Biochemist: The target is a DUF4388 domain-containing protein from an unclassified Planctomycetota bacterium: MPTLTRTAPALALDTEALYDLLMTAQTADKVTLLFRDGRILTGALLFNHFKGTGRLINVEEESSLDFAIGELRDVKL

The starting binder is an antibody Fv, numbered sequentially along each chain: VH: QVQLVQSGAEVKKPGSSVKVSCKASGGTDNRYVDHWVRQAPGQGLEWMGEIIPILGETDYNQRFKGRVTITADESTSTAYMELSSLRSEDTAVYYCARVGGSLSEPLQIIWGQGTLVTVSS VL: DIVMTQTPLSLSVTPGQPASISCRSSQSLVVLGVNNFLHWYLQKPGQSPQLLIYEVSNRASGVPDRFSGSGSGTDFTLKISRVEAEDVGVYYCMQVLQIHNTFGQGTKLEIK

The two are predicted to dock like this:
Amino acid sequence: MPTLTRTAPALALDTEALYDLLMTAQTADKVTLLFRDGRILTGALLFNHFKGTGRLINVEEESSLDFAIGELRDVKL
Amino acid sequence: QVQLVQSGAEVKKPGSSVKVSCKASGGTDNRYVDHWVRQAPGQGLEWMGEIIPILGETDYNQRFKGRVTITADESTSTAYMELSSLRSEDTAVYYCARVGGSLSEPLQIIWGQGTLVTVSS
Amino acid sequence: DIVMTQTPLSLSVTPGQPASISCRSSQSLVVLGVNNFLHWYLQKPGQSPQLLIYEVSNRASGVPDRFSGSGSGTDFTLKISRVEAEDVGVYYCMQVLQIHNTFGQGTKLEIK
């Protein structure tokens, strides 16, 4: 079989899809957020769906990062 | 501190392929995006594509119409960019760039030294 | 694709004088109130590009405070308050709103 490669750039997920993923991710131990600027960050999620904002937390390192949903291109569970 | 070291310069004939490597040293994190960017002599920067190794996901600039293949080998911390069906217009310096960061560190972007690929008859 | 247009394409500056470079995008780089999808790079002669300003206005590590970035939507500006000889090179803006990143054409800065 020939090797399959992506030949077209993938578009970032739309806002509704990101909201759905973030709502689901609140129940997970960890979530991985892919940022439009290229960062890939993993942690526990606090999501404020009314404001469209969240906080990604690494409890062991006692570090956190606040973000807006518009900064994301994808969410992986 | 992570450094990206690319393979050496190459001279290629039209119609052939080239595969440029980009080896990372000094890092242990696997959560990053590797980009490939080229620069023709005297010209600006052109994004070619990216790979997210932990996800196995790639994205390419449509301008290359499937001539570009980007891969990664996590076991050797090395990314590869292969450009096929070379034309003289593909003569350029090819760069890899890595985007990373952590919750406590801002955006981190590191560039390789560049690899000159010359395509001539 | 989002087209990034820089002006001027070339600029010659007396040391100690200010410089300003404009970058304009073909569409707004604001998404859901977020305006941080633009970076500036400097490519010094013979070197790889290096990050200068990220997310519109943040200086990368080691970048002197004479460099500043500003802007929103479609119009962005890089300013150098007092140009020094080490600032010679080509400056590029780059949008990161889309996965397919695009660069401006570059602005070559030279010393008079």

Where do they meet?

Structural biologist: Every structure and outcome here is computed, and none rests on a binding measurement. The site centers on the target's R36 and D37 loop and the strand from G38 to T42. Heavy-chain L103 lies against a patch that includes target L41, L56, I57 and L65, while the first light-chain loop covers target G70 and E71. Heavy-chain E50 and E57 and light-chain E55 form salt bridges with target R73, K76 and R39, respectively.

Biochemist: Heavy-chain T58, in CDR-H2, grazes target R6. What is your best estimate: does T58->K strengthen, weaken or preserve binding?

Structural biologist: Preserves it, by this estimate. The lysine finds no lasting contact, which may be why its charge matters little. The start remains the parent sequence, the best so far, on which variants are built.

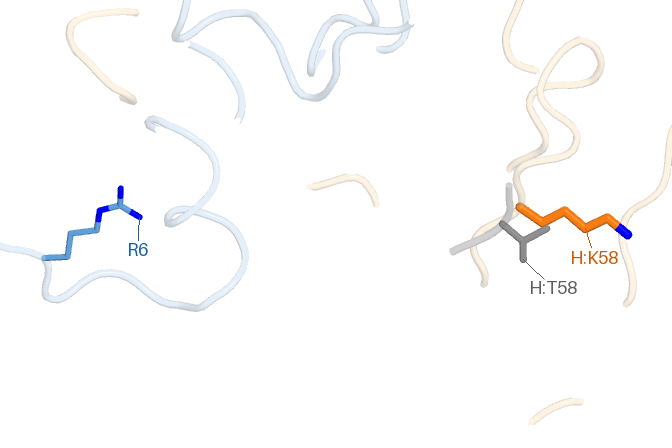
Heavy-chain T58->K beside target R6, with the old side chain gray, the new one orange and the target blue. Here and below, any dashes link polar atoms that lie close in one sampled model; some don't hold up in repeat predictions, and the text doesn't count them.

Biochemist: Heavy-chain I52 rests on target I40, heavy-chain Y32 and T58 brush target I40 and R6, and light-chain H100 meets target P9. Does heavy-chain Y32->V/I52->Q/T58->E with light-chain H100->Y bind more tightly than the parent sequence?

Structural biologist: No, predicted binding is weaker. The variant cannot be placed reliably on the target, so no contacts explain it. A polar glutamine may suit target I40 poorly, but any of the swaps could be responsible.

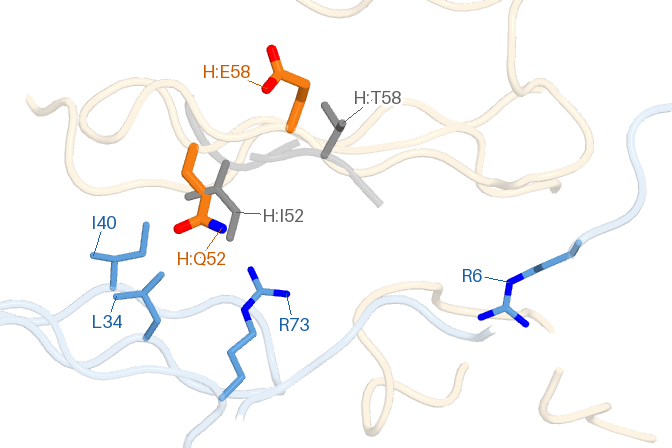
Heavy-chain I52->Q/T58->E with target R6, L34, I40 and R73.

Biochemist: Heavy-chain V33, in CDR-H1, sits against target G38 and I40. Does V33->T compromise recognition?

Structural biologist: No, predicted recognition improves greatly, and this becomes the parent sequence. Threonine stays against target G38 and hydrogen-bonds to its backbone, while the backbone of heavy-chain P106 gains a bond to target R39. The likely advantage is a hydroxyl that satisfies the strand's backbone while taking up about the same room as valine.

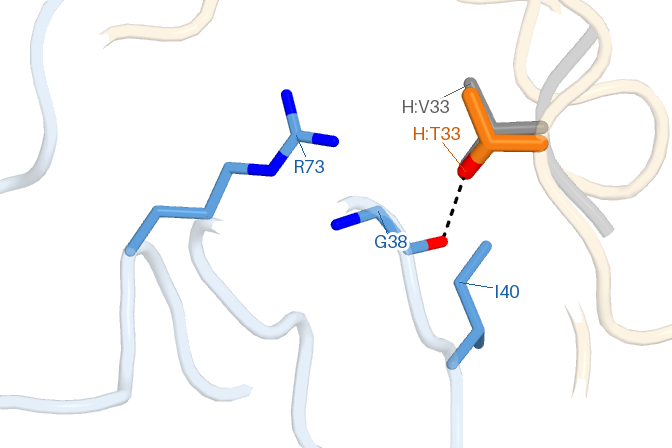
Heavy-chain V33->T with target G38, I40 and R73.

Biochemist: Light-chain N101, in CDR-L3, has no stable contact with the target. Any binding benefit from N101->R?

Structural biologist: Yes, a predicted benefit, and it carries forward. Arginine hydrogen-bonds to the backbone of target R36 and D37. Heavy-chain T33 also picks up target I40, though the heavy-chain P106 bond goes. Arginine's reach to the loop apparently outweighs its closeness to the positive target R73.

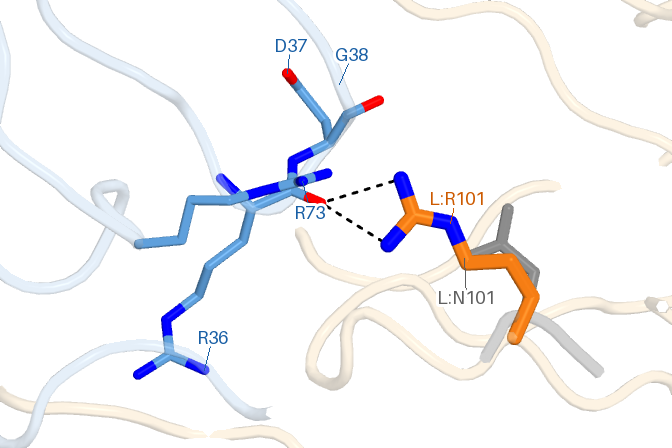
Light-chain N101->R with target R36, D37, G38 and R73.

Biochemist: Heavy-chain L55 touches target L34 and K76. In CDR-H3, V99 meets target G38 and G100 skims target R39. The backbone of light-chain L97 bonds to target R36. Rate heavy-chain L55->F/V99->T/G100->E with light-chain L97->F: helps, hurts or neutral?

Structural biologist: Helps, in the prediction, and all four join the parent sequence. Heavy-chain F55 adds target T32, heavy-chain T99 adds target R39, and the other two keep their old contacts. Heavy-chain L107 gains target D37, and light-chain E55 regains its bridge to target R39. The ring at 55 may cover the strand surface better, but no swap is isolated here.

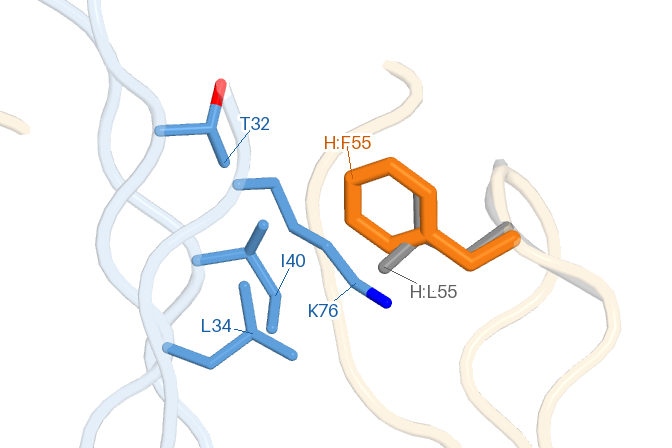
Heavy-chain L55->F with target T32, L34, I40 and K76.

Biochemist: Light-chain F97 now makes that backbone bond to target R36. Would you estimate that F97->M strengthens, weakens or preserves binding?

Structural biologist: Preserves it, as modelled, so F97 stays. Methionine makes the same bond, and light-chain V31 gains contact with target R36. A main-chain interaction probably asks little of the side chain.

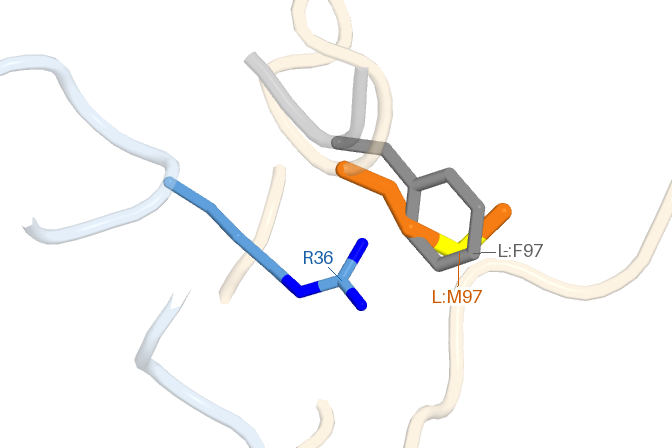
Light-chain F97->M with target R36.

Biochemist: Heavy-chain T99 lies against target G38 and R39. Does the T99->V reversion bind more tightly?

Structural biologist: No, predicted binding is essentially unchanged, and T99 remains. Valine touches both residues, and heavy-chain T33 gains target I40. Here the small branched shape seems to suffice without a hydroxyl.

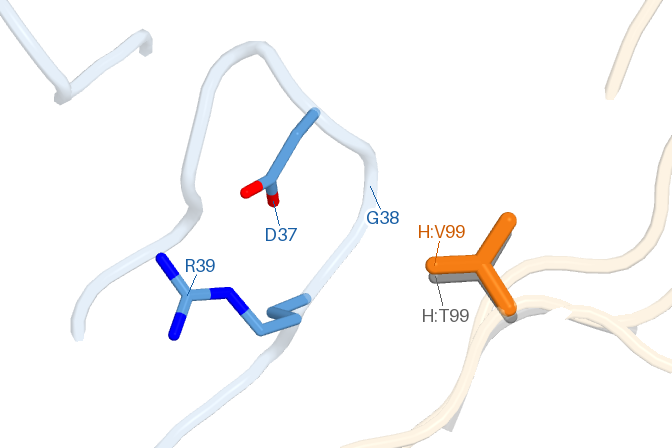
Heavy-chain T99->V with target D37, G38 and R39.

Biochemist: Heavy-chain D59, in CDR-H2, contacts target A10. Does D59->L compromise recognition?

Structural biologist: No, computed recognition is unaffected, and the parent sequence stands. Leucine still meets target A10. Heavy-chain G56 and E57 engage target R6, while light-chain I99 loses target A10, so the changes along this edge may cancel.

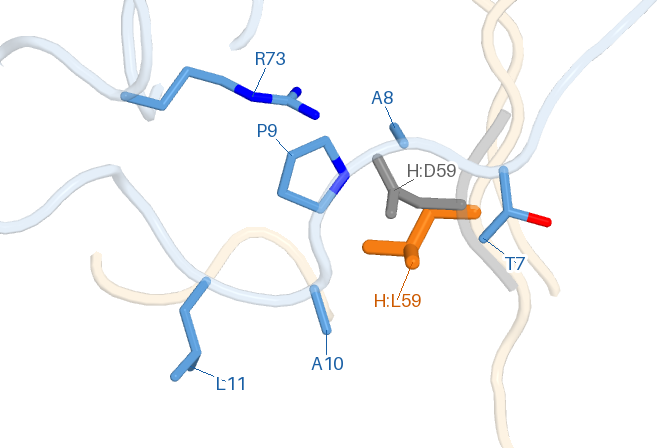
Heavy-chain D59->L with target T7 through L11 and R73.

Biochemist: Heavy-chain F55 covers target T32, L34 and K76. Heavy-chain E100 grazes target R39, heavy-chain L107 meets target D37 and R39, and light-chain L32 touches target T15 and G70. Any benefit from heavy-chain F55->Y/E100->R/L107->Y with light-chain L32->I?

Structural biologist: None. The set is a predicted liability and is dropped. Heavy-chain Y55 loses target T32, and light-chain I32 trades target G70 for I69. The other two keep their contacts, and heavy-chain D59 gains a bridge to target R73. Poorer packing or a positive charge near target R39 could be the cost, but these cannot be separated.

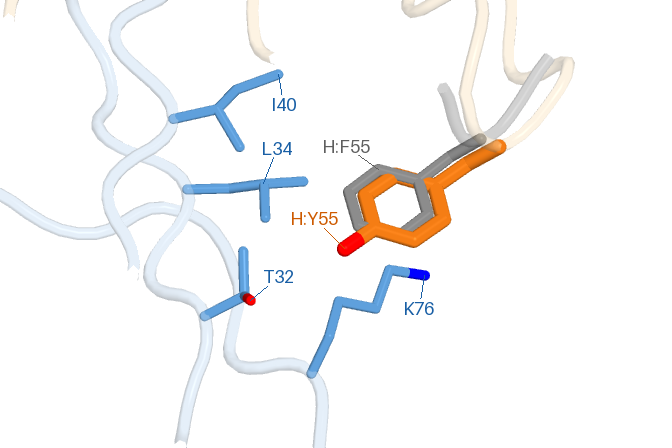
Heavy-chain F55->Y with target T32, L34, I40 and K76.

Biochemist: Heavy-chain Y32 lightly touches target G38 and I40. Heavy-chain S102 skims target L41 and L65, and heavy-chain S104 skims target S63. Light-chain V34 rests on target G70 and E71. How do you rate heavy-chain Y32->M/S102->M/S104->D with light-chain V34->L?

Structural biologist: It hurts badly, by prediction, and is not kept. Heavy-chain D104 presses on target S63, both methionines make only glancing contact, and light-chain L34 adds target A68 as light-chain L32 loses target G70. Larger neighbors might disturb heavy-chain L103, but the contacts don't explain so large a loss.

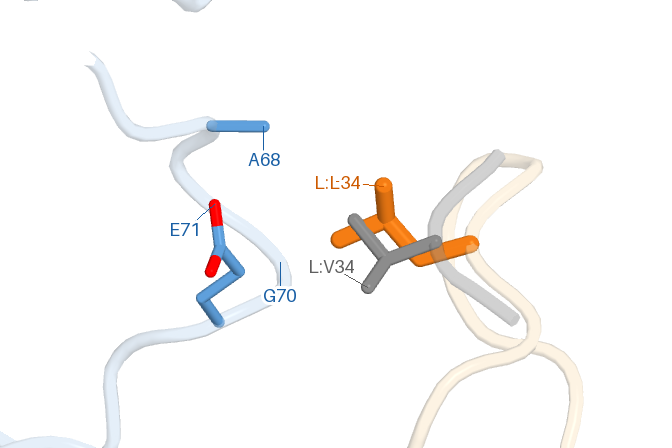
Light-chain V34->L with target A68, G70 and E71.

Biochemist: Heavy-chain E57 pairs with target K76 but sits near the acidic target D74. Does E57->M strengthen, weaken or preserve binding?

Structural biologist: Preserves it, by this estimate, and E57 stays. Methionine leans on target L34, and heavy-chain D59 bridges to target R73. These contacts and the relief from repulsion plausibly offset the lost ion pair.

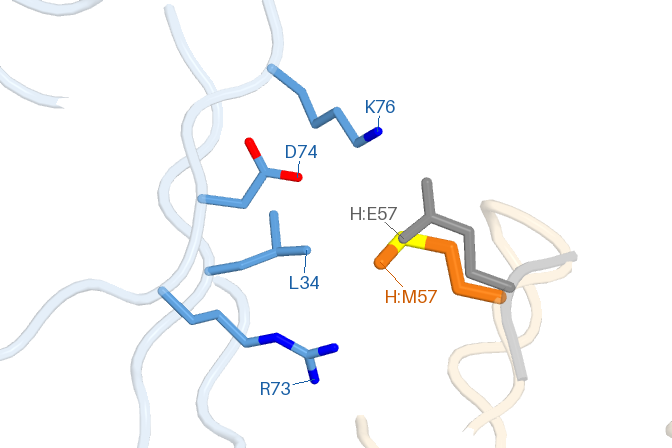
Heavy-chain E57->M with target L34, R73, D74 and K76.

Biochemist: Heavy-chain T99 contacts target G38 and R39, with heavy-chain E100 just reaching the latter. Light-chain V31 touches target G70, and light-chain F97 bonds to target R36. Does heavy-chain T99->V/E100->M with light-chain V31->P/F97->L bind more tightly?

Structural biologist: No, expected binding is about the same, so the parent sequence holds. The proline has no lasting contact, while the other three keep theirs. Packing shifts elsewhere, and a new hydrogen bond from light-chain N36 to target E71 may compensate. Undoing two of the four earlier swaps without evident cost hints that their gain comes from heavy-chain F55 or from replacing heavy-chain G100.

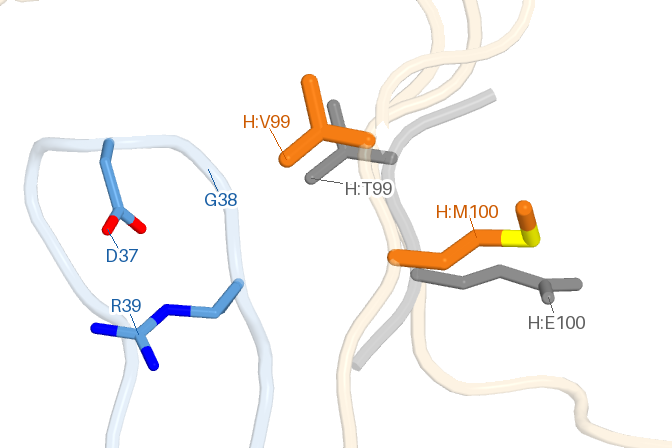
Heavy-chain T99->V/E100->M with target D37, G38 and R39.

Biochemist: Heavy-chain T33 sits on target G38 and bonds to its backbone. Does T33->R compromise recognition?

Structural biologist: Yes, severely in the prediction, so T33 stays. Arginine keeps both interactions, but heavy-chain F55 loses target L34 and light-chain I99 loses target A10. The hydrogen bond alone seems insufficient, and a long, charged side chain probably unsettles the surrounding fit.

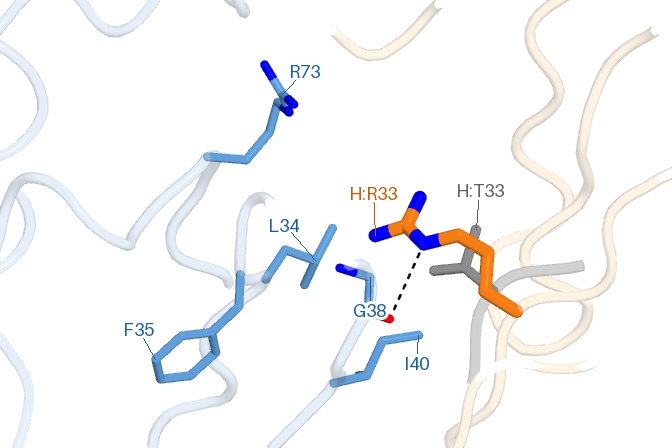
Heavy-chain T33->R with target L34, F35, G38, I40 and R73.

Biochemist: Back to light-chain F97 and its backbone bond to target R36. Any benefit from F97->Q?

Structural biologist: No predicted benefit and no harm, so the swap is left out. The bond persists, and light-chain V31 again reaches target R36. Polar and nonpolar side chains both appear acceptable.

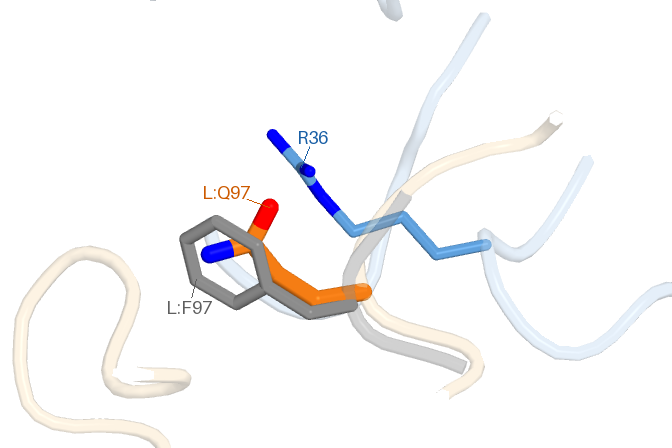
Light-chain F97->Q with target R36.

Biochemist: Its neighbor, light-chain V96, lies against target D37. Rate V96->T: helps, hurts or neutral?

Structural biologist: Neutral, as computed, and V96 remains. Threonine keeps the contact but adds no hydrogen bond to the target, suggesting that a hydroxyl needs a well-placed partner to pay off.

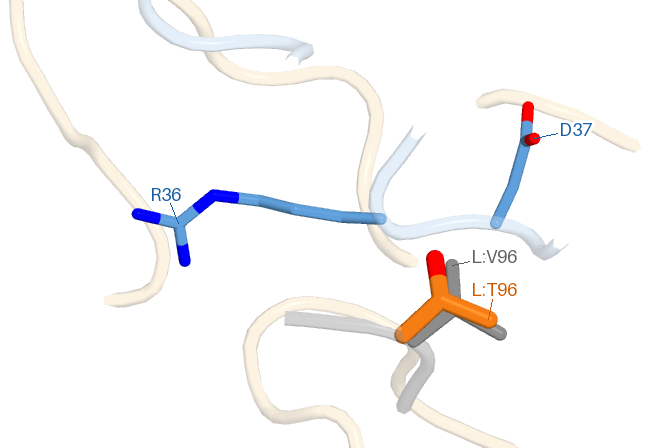
Light-chain V96->T with target R36 and D37.

Biochemist: Heavy-chain S102 only brushes target L41 and L65. What is your estimate for S102->T: stronger, weaker or preserved binding?

Structural biologist: Preserved, by this estimate, and S102 stays. The contacts remain marginal, so the extra methyl probably buries little surface.

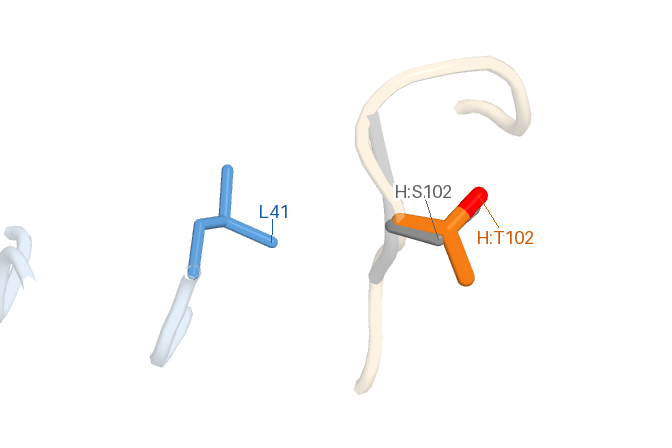
Heavy-chain S102->T with target L41.

Biochemist: Heavy-chain E100 hardly reaches target R39. Does E100->M alone bind more tightly than the parent sequence?

Structural biologist: No, modelled binding is essentially unchanged, and E100 is retained. Methionine is just as peripheral, which argues against an important charge pairing here.

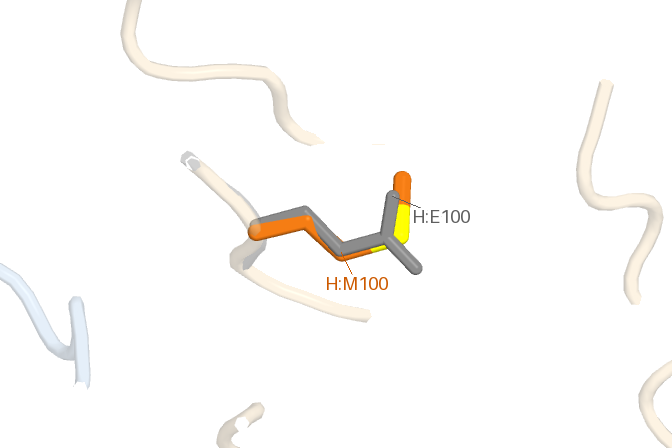
Heavy-chain E100->M, with no target residue near enough to draw.

Biochemist: Heavy-chain R31 lies on target I40 and T42 and hydrogen-bonds to the latter, and heavy-chain T33 bonds to target G38. Light-chain V31 meets target G70, and light-chain F97 bonds to target R36. Does heavy-chain R31->H/T33->V with light-chain V31->I/F97->S compromise recognition?

Structural biologist: No, predicted recognition is about the same, and the parent sequence stands. Heavy-chain H31 keeps the bond to target T42 and touches target I40 and L41. Light-chain I31 adds target R36, and light-chain S97 keeps its backbone bond. Heavy-chain V33 contacts target G38 and I40 without a hydrogen bond. Given threonine's earlier advantage, either the other swaps compensate or its hydroxyl matters less in this background.

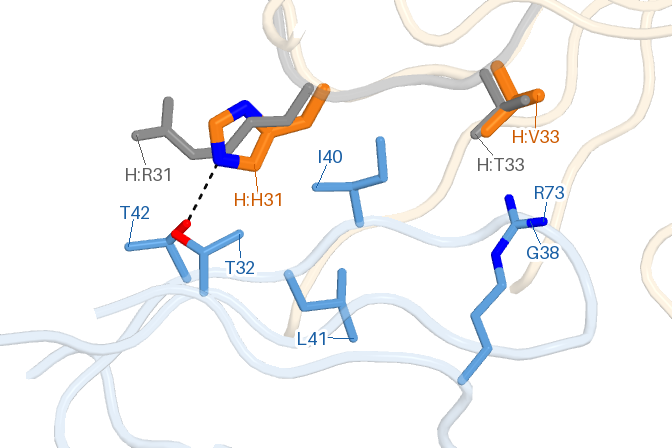
Heavy-chain R31->H/T33->V with target G38, I40, L41 and T42.

Biochemist: Which design comes out best overall?

Structural biologist: The one with heavy-chain V33->T/L55->F/V99->T/G100->E and light-chain L97->F/N101->R. Its interface is confidently modelled, and it is predicted to bind far better than the start: VH: QVQLVQSGAEVKKPGSSVKVSCKASGGTDNRYTDHWVRQAPGQGLEWMGEIIPIFGETDYNQRFKGRVTITADESTSTAYMELSSLRSEDTAVYYCARTEGSLSEPLQIIWGQGTLVTVSS VL: DIVMTQTPLSLSVTPGQPASISCRSSQSLVVLGVNNFLHWYLQKPGQSPQLLIYEVSNRASGVPDRFSGSGSGTDFTLKISRVEAEDVGVYYCMQVFQIHRTFGQGTKLEIK

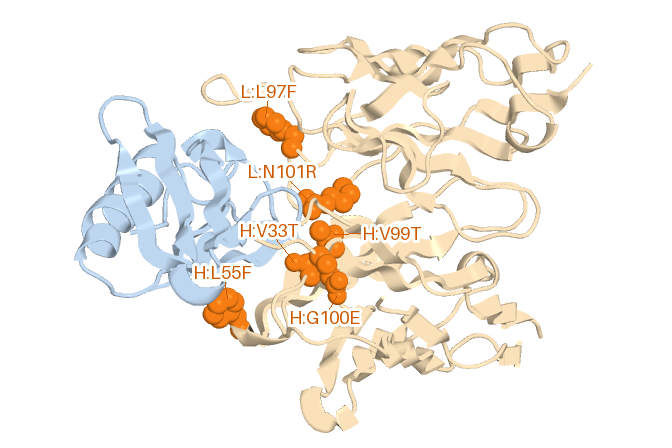
The final complex, with the target pale blue, the binder pale orange and side chains that differ from the start as orange spheres.

Biochemist: So what does this target want from a binder?

Structural biologist: The predictions favor hydrogen bonds to the target's backbone from R36 to G38, supplied by a compact threonine at heavy-chain 33 and a long arginine at light-chain 101. Each helps as a single swap, although valine at heavy-chain 33 is tolerated in one combination. Phenylalanine at heavy-chain 55, over target T32 and L34, is a plausible contributor that is never isolated.

Heavy-chain L103 on the hydrophobic patch, and the acidic heavy-chain E50 and light-chain E55 facing target arginines, also carry the modelled interface, though none is varied. Light-chain 96 and 97 and heavy-chain 57 to 59, 99, 100 and 102 accept the single swaps tried. The predictions argue against arginine at heavy-chain 33 and, less specifically, against the combinations that put glutamine at heavy-chain 52, bring arginine and tyrosine near target R39, or enlarge both serines flanking heavy-chain L103.